# Fitting a minibinder to a DUF1492 domain-containing protein

This site on a DUF1492 domain-containing protein posed a mixed chemical problem. Its arginines and lysines lay beside aromatic and aliphatic side chains, so a binder had to cover greasy surface without leaving buried charges unpaired.

Target sequence: MTTKEYLSQVYLLSVRVRTKQQQAAELRNNISGVSGIDYSGIKVQVTPTPKMQDSIDRLISLEELIAQEILELEQKKEKIVNQINRLRSPLHIQILKMRYIDFLGWEKIAKQTKYSTRQIYRLHQNAIREFQERNKI

The starting binder, with 64 residues and two helices: SKEEFMNKIAEETREALKYYNEMKKEAEENAEHGGSGEISDDDQEIIMDQIEDVIILLKQLAQL

Structure prediction before any mutation:
């Protein structure tokens, strides 16, 4: 695993969490639509059907998995932030956090730091080199 | 979601292409003033790093 692949794990995990949160939201909407069916302006309360029970079971399982993946994401982020903070260059720390913790594109990093895009790319190369030296990754 | 990764890949590719085109234009201007007309070794390395970033995203997309 390259250093950039290692640092990019935060982005991958964050997308996995958001994707599962969207799936859970869709499942909750489907369950609410079935349970909240209005018939002639009167809300009907029904015992869960086998199909609705299956959907509820899947939602519970998905929410448990989401909670586990959020914990994994936060633990990975904390470890990587601590490793970035070991660098001696404050500018290298800033660039790596903006890129790999905040997921900023290069043009946005250049704008916010008021460096040229070429300067930012070179600074990132140097920051990766320092990260490798400090953390042996 | 896969759409989120596809949008990120498109953004990263667009940034890489923009940088490449800027460096190519700079090299052409330098050739008009006695330069080699080639993109510098340092800028070639930057372009290769940007390509690697796109490859990383493609590998991550394949894991979804």
């Amino acid at each position: 695993m390259t250093t950039k692949e290692y640092l990019s794990q935060v982005y991958l995990l964050s997308v996995r969490v958001r994707t599962k949160q969207q799936q859970a939201a869709e499942l909750r909407n489907n369950i609410s639509g079935v349970s909240g069916i209005d018939y002639s302006g009167i809300k009907v309360q029904v015992t869960p059907t086998p199909k609705m029970q299956d959907s509820i079971d899947r939602l519970i399982s998905l929410e448990e998995l989401i909670a586990q993946e959020i914990l994994e994401l936060e633990q990975k982020k904390e470890k990587i932030v601590n490793q970035i903070n070991r660098l001696r260059s404050p500018l290298h720390i800033q660039i790596l956090k903006m890129r790999y913790i905040d997921f900023l594109g290069w043009e946005k990093i250049a704008k916010q730091t008021k460096y040229s895009t070429r300067q930012i790319y070179r600074l990132h190369q140097n920051a990766i080199r320092e990260f490798q030296e400090r953390n042996k990754i | 979601s896969k759409e989120e990764f596809m949008n990120k890949i498109a953004e990263e590719t667009r940034e890489a292409l923009k940088y490449y085109n800027e460096m190519k234009k700079e090299a052409e201007e330098n050739a008009e003033h006695g330069g080699s007309g080639e993109i510098s070794d340092d800028d070639q390395e930057i372009i290769m790093d940007q390509i690697e970033d796109v490859i990383i995203l493609l590998k991550q997309l394949a894991q979804l």

The structures and all effects on binding came from a prediction model, and are presumably reasonable guesses rather than measurements. Each candidate was compared with the baseline, the best design up to that point. Mutated residues always belong to the binder.

## Y19→F and Q50→L

Y19, in helix 1, rested against target R118 and Y121, while Q50, in helix 2, touched and hydrogen-bonded to that same tyrosine. Mutating them to phenylalanine and leucine was predicted to strengthen binding.

F19 kept both contacts, and L50 lay against target W106 and Y121. Leucine may have suited these aromatic neighbours better than a polar amide, although neither mutation was tested alone. Both entered the baseline.

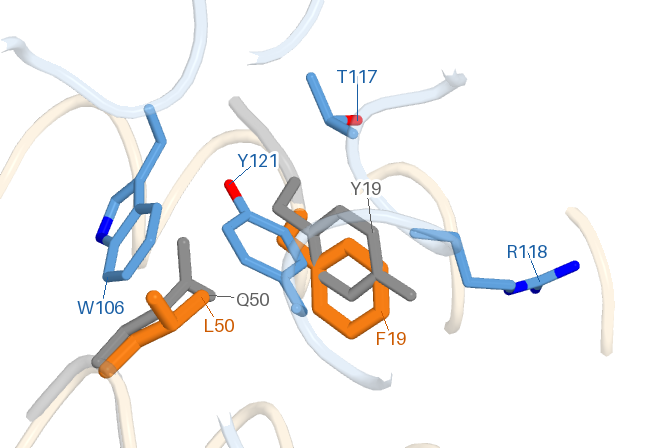
Y19→F and Q50→L, with old side chains gray, new ones orange, and target W106, T117, R118 and Y121 blue. These views use one predicted model apiece and draw its polar contacts as dashes; only those that persist from model to model count as bonds in the text.

## K8→L and E52→D

K8, in helix 1, touched target Y11 and hydrogen-bonded to the F103 backbone, despite the like-charged R99 nearby. E52, in helix 2, formed a salt bridge with target K4. With leucine and aspartate there, the design was less likely to bind, by the model.

D52 kept the bridge, whereas L8 retained only the Y11 contact, making the lost hydrogen bond a plausible cause.

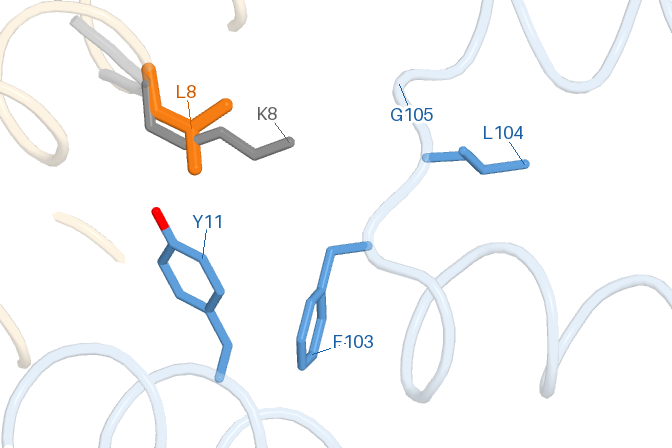
K8→L beside target Y11 and F103.

## E3→Q and E12→I

In helix 1, E3 had no lasting target contact, and E12 paired with target R99. The model predicted weaker binding for this candidate.

Q3 remained off the interface and I12 only grazed R99, so the missing charge pair probably mattered more.

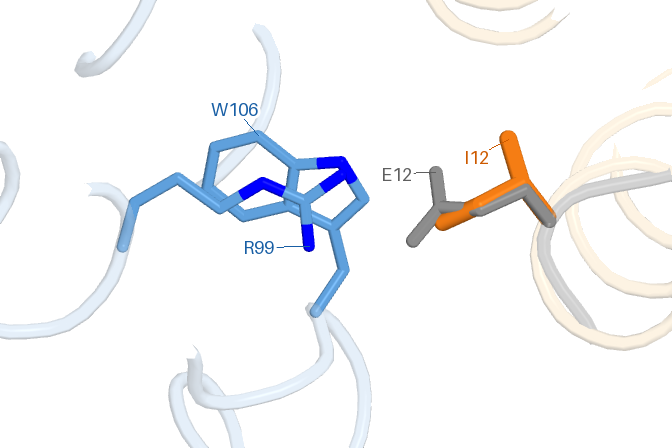
E12→I near target R99 and W106.

## F5→M and M6→E

Early in helix 1, F5 covered target Y11, L12 and V15, while M6 had no regular partner on the target. These mutations made binding more likely, by the model.

M5 touched Y11 and V15, E6 made no stable contact, and binder L64 reached target V15. Flexible methionine may have fitted this hydrophobic patch more easily, or the added acid may have complemented the target's positive charge. Both were carried forward.

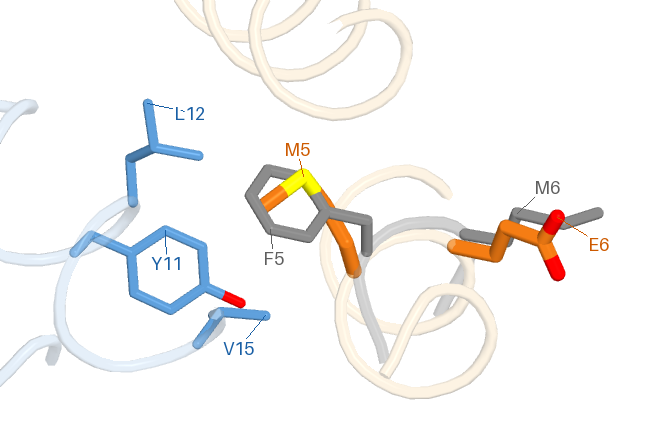
F5→M and M6→E with target Y11, L12 and V15.

## E15→A and I56→V

E15, in helix 1, touched target W106 and hydrogen-bonded to Y121, but sat near the acidic E107. I56, in helix 2, met target K4 and E5. Shortening both left predicted binding about unchanged, and neither was kept.

A15 merely brushed the aromatics, and V56 kept only E5. Relief from repulsion perhaps offset the lost contacts.

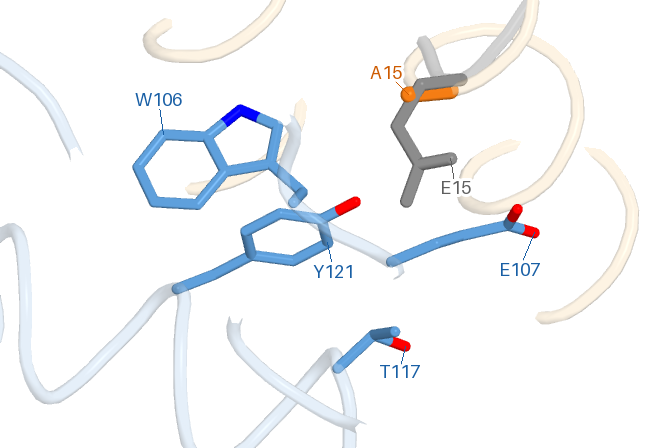
E15→A among target W106, E107 and Y121.

## K8→R and E12→D

These mutations conserved charge where K8 bonded to the target's F103 backbone and E12 paired with R99. The candidate was about as likely to bind, by the model, and the baseline stayed.

R8 and D12 preserved both interactions, suggesting that charge mattered more here than exact length.

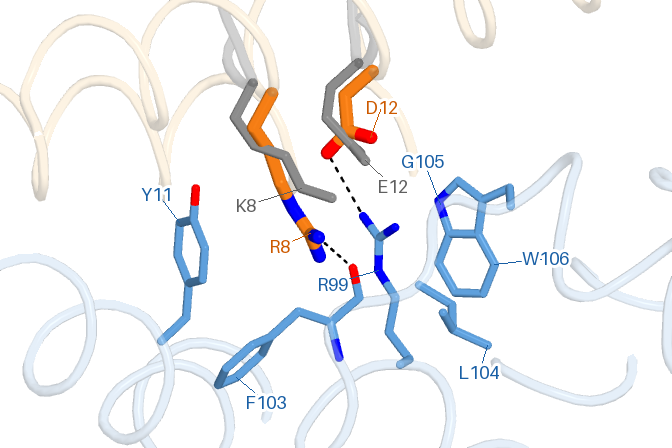
K8→R and E12→D with target Y11, R99 and F103.

## M23→K and Q60→I

M23, in helix 1, leaned on target R118. Q60, in helix 2, touched target L12 and hydrogen-bonded to the S8 backbone. Predicted binding weakened.

K23 put a positive charge beside R118, which lost its bridge to binder E26. I60 still met L12, but its side chain could not hydrogen-bond. Either change could have been responsible.

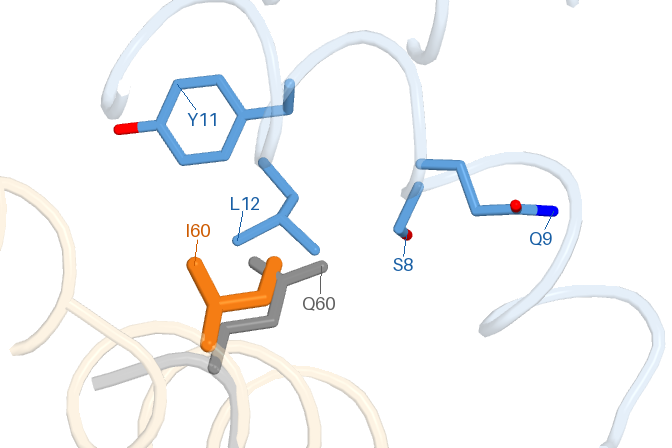
Q60→I near target S8 and L12.

## M5→K and I46→T

Polar residues replaced M5, which lay on target Y11 and V15, and helix 2's I46, which lay on target Y121 and R122. By the model, this candidate was far less likely to bind.

K5 lost Y11, and T46 lost R122 while gaining a hydrogen bond to target Q125. Binder K8 and Q60 also lost their bonds to the target backbone. The new bond apparently could not repay those losses and the reduced nonpolar packing.

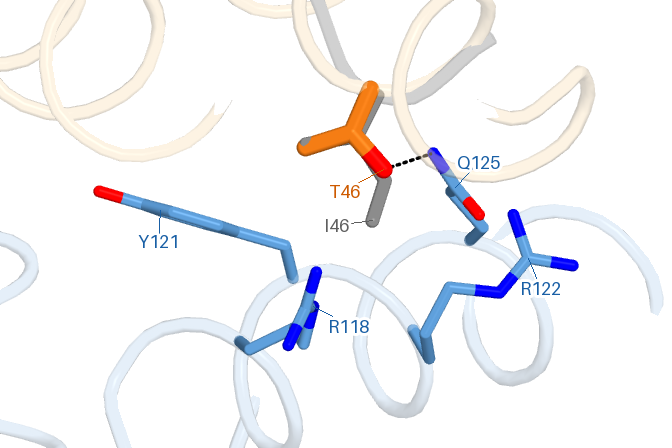
I46→T beside target Y121, R122 and Q125.

## S1→N and F19→Q

The terminal S1 made a backbone hydrogen bond with target T19, and binder F19 contacted target R118 and Y121. Replacing both was predicted to weaken binding greatly.

N1 kept its bond, but Q19 held only Y121, and several contacts elsewhere disappeared. Removal of the broad aromatic ring was the likelier cause.

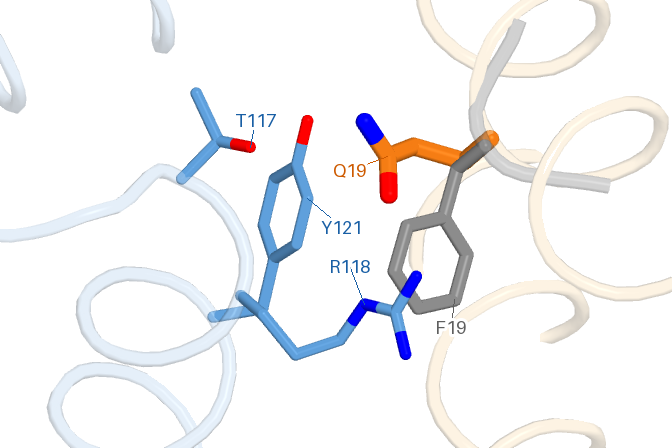
F19→Q with target T117, R118 and Y121.

## E4→N and D42→E

E4, in helix 1, formed a salt bridge with target R18, as D42, in helix 2, did with target R122. Binding became much less likely, by the model.

The binder could not be placed reliably, so its new contacts were unknown. Neutralizing one acid and lengthening the other might have disturbed both bridges.

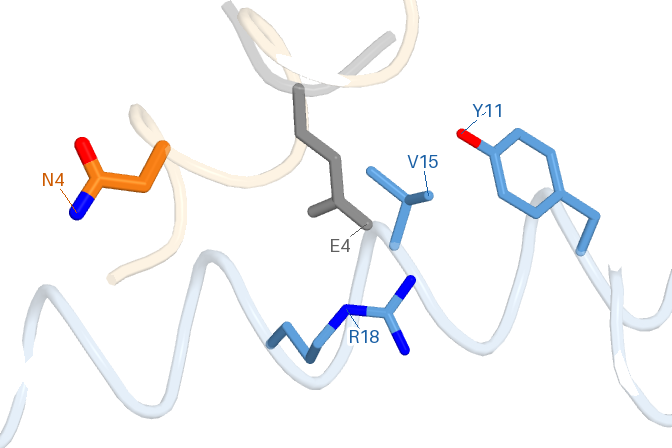
E4→N, overlaid on the baseline's pose, near target Y11, V15 and R18.

## K8→Q and E26→R

K8 donated a hydrogen bond to the target's F103 backbone, and E26, further along helix 1, paired with target R118. Predicted binding fell sharply with these mutations.

Q8 lost the backbone bond, while R26 faced R118 with a like charge and binder M23 lost contact with that arginine. Turning attraction into repulsion probably compounded the missing bond.

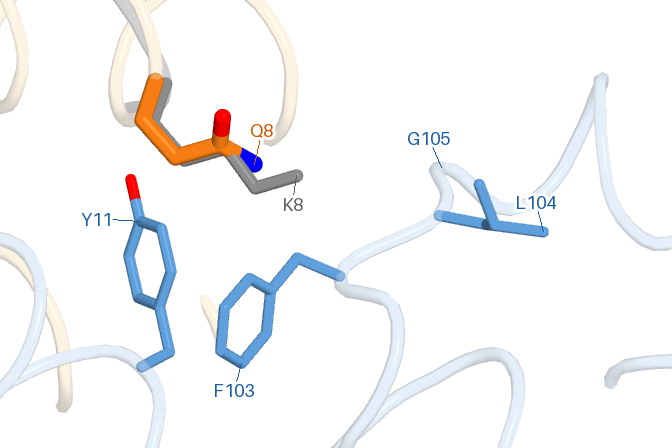
K8→Q beside target Y11 and F103.

## E12→Y and L64→Q

E12 balanced the charge of target R99, and the terminal L64 touched target V15. Tyrosine and glutamine in their places were predicted to weaken binding.

Y12 lay against R99 without a salt bridge, and Q64 found no lasting partner. As with isoleucine at position 12, bulk seemed a poor substitute for charge, though losing the leucine may have contributed.

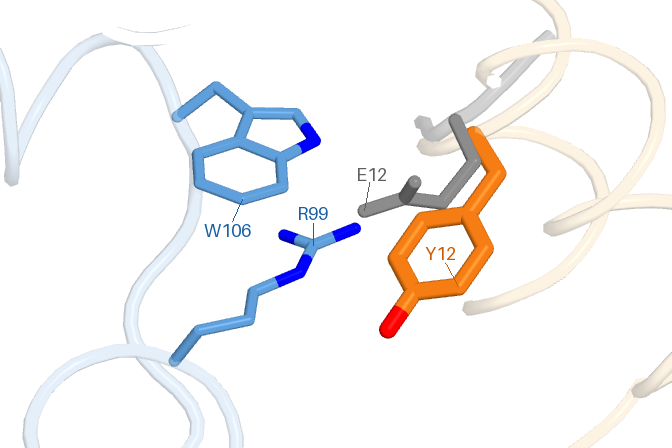
E12→Y near target R99 and W106.

## F19→Y and L57→R

F19, against target R118 and Y121, reverted to tyrosine, while L57, in helix 2 against target Y11, became arginine. The model predicted little change in binding, and the baseline was retained.

Y19 kept both contacts and added a hydrogen bond to R118. R57 still touched Y11, though close to the positive target R99. Either ring seemed acceptable at position 19, hinting that Q50→L drove the earlier gain.

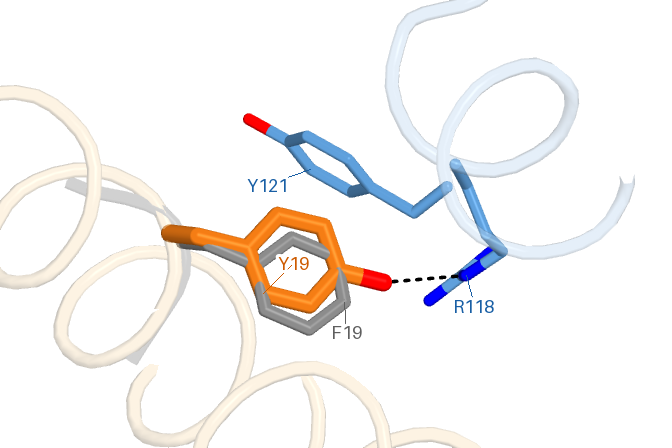
F19→Y with target R118 and Y121.

## E45→F and D53→P

In helix 2, E45 skimmed target Q125, and D53 bridged both target K4 and R99. This candidate was expected to bind far more weakly.

F45 remained marginal, and P53 lost both bridges. Proline also lacks a backbone amide hydrogen, so it may have distorted the helix.

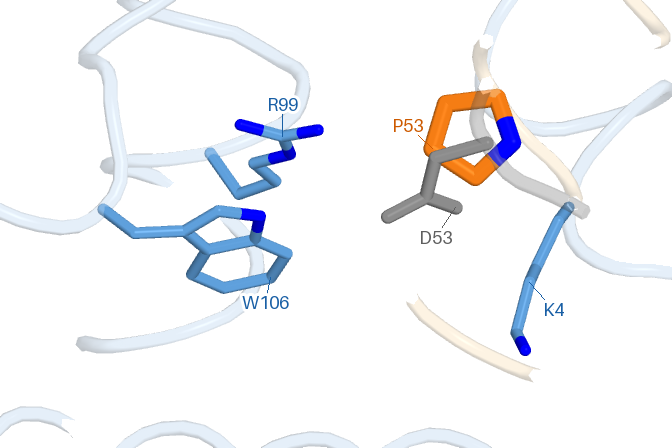
D53→P among target K4, R99 and W106.

## E52→L and L64→T

E52 lay along target K4 and paired with its charge, while L64 met target V15. The mutations lowered the modelled likelihood of binding.

L52 scarcely reached K4, and T64 had no consistent contact. Losing either the salt bridge or the terminal packing could explain the decline.

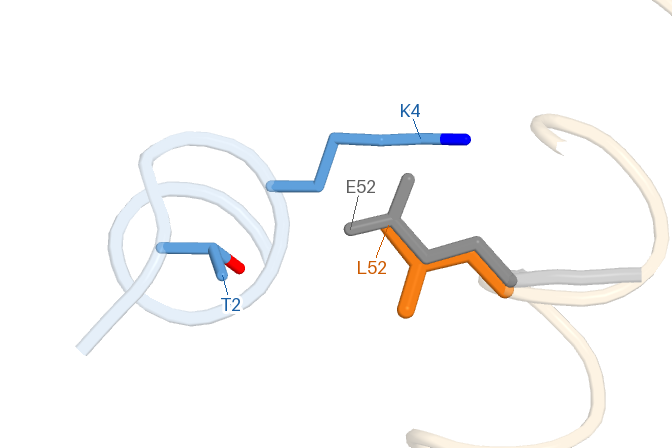
E52→L beside target T2 and K4.

## D49→E and D53→E

In helix 2, D49 hydrogen-bonded with target K4 and Q125, and D53 paired with target K4 and R99. Lengthening each by one carbon was predicted to weaken binding severely.

Yet E49 gained a bridge to K4, and E53 kept both bridges while reaching target Y100 and W106. These contacts did not explain the outcome.

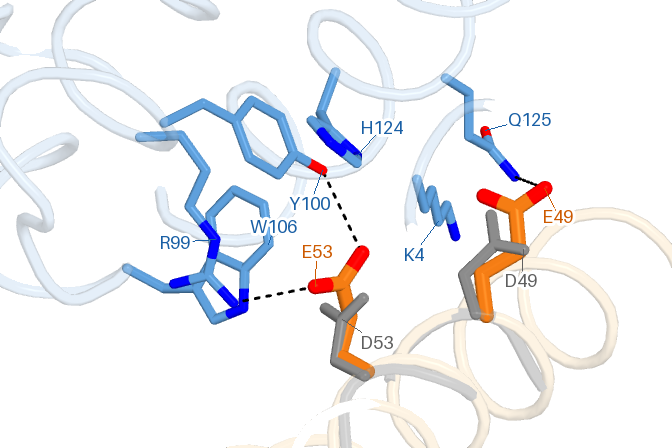
D49→E and D53→E with target K4, R99, Y100, W106 and Q125.

## The final design

The best design carried F5→M, M6→E, Y19→F and Q50→L, and was far more likely to bind than the start, by the model.

Final sequence: SKEEMENKIAEETREALKFYNEMKKEAEENAEHGGSGEISDDDQEIIMDLIEDVIILLKQLAQL

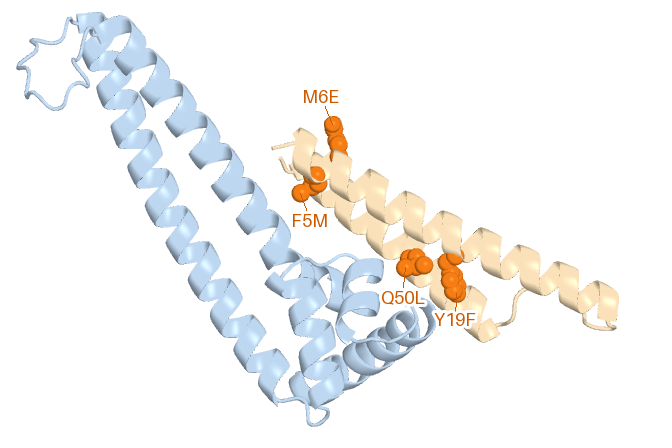
The final complex, with the target pale blue, the binder pale orange and the mutated side chains as orange spheres.

## What this target wants

Because mutations came in pairs, preferences at single positions remain inferences. The predictions favored a nonpolar cluster around target Y121, with an aromatic ring at binder position 19, isoleucine at 46 and leucine at 50. Methionine at binder position 5 and leucine at 64 suited the target's Y11 and V15 patch.

Around that packing, the predictions favored acids at binder positions 4, 12, 26, 42, 52 and 53, facing target arginines and lysine. They also favored lysine or arginine at binder position 8, and possibly glutamine at 60, for bonding to the target backbone.

They disfavored positive charges near target R118, proline at binder position 53, and most polar replacements of packing residues. Even aspartate-to-glutamate changes at binder positions 42, 49 and 53 accompanied large predicted losses, so conserving charge did not guarantee a fit.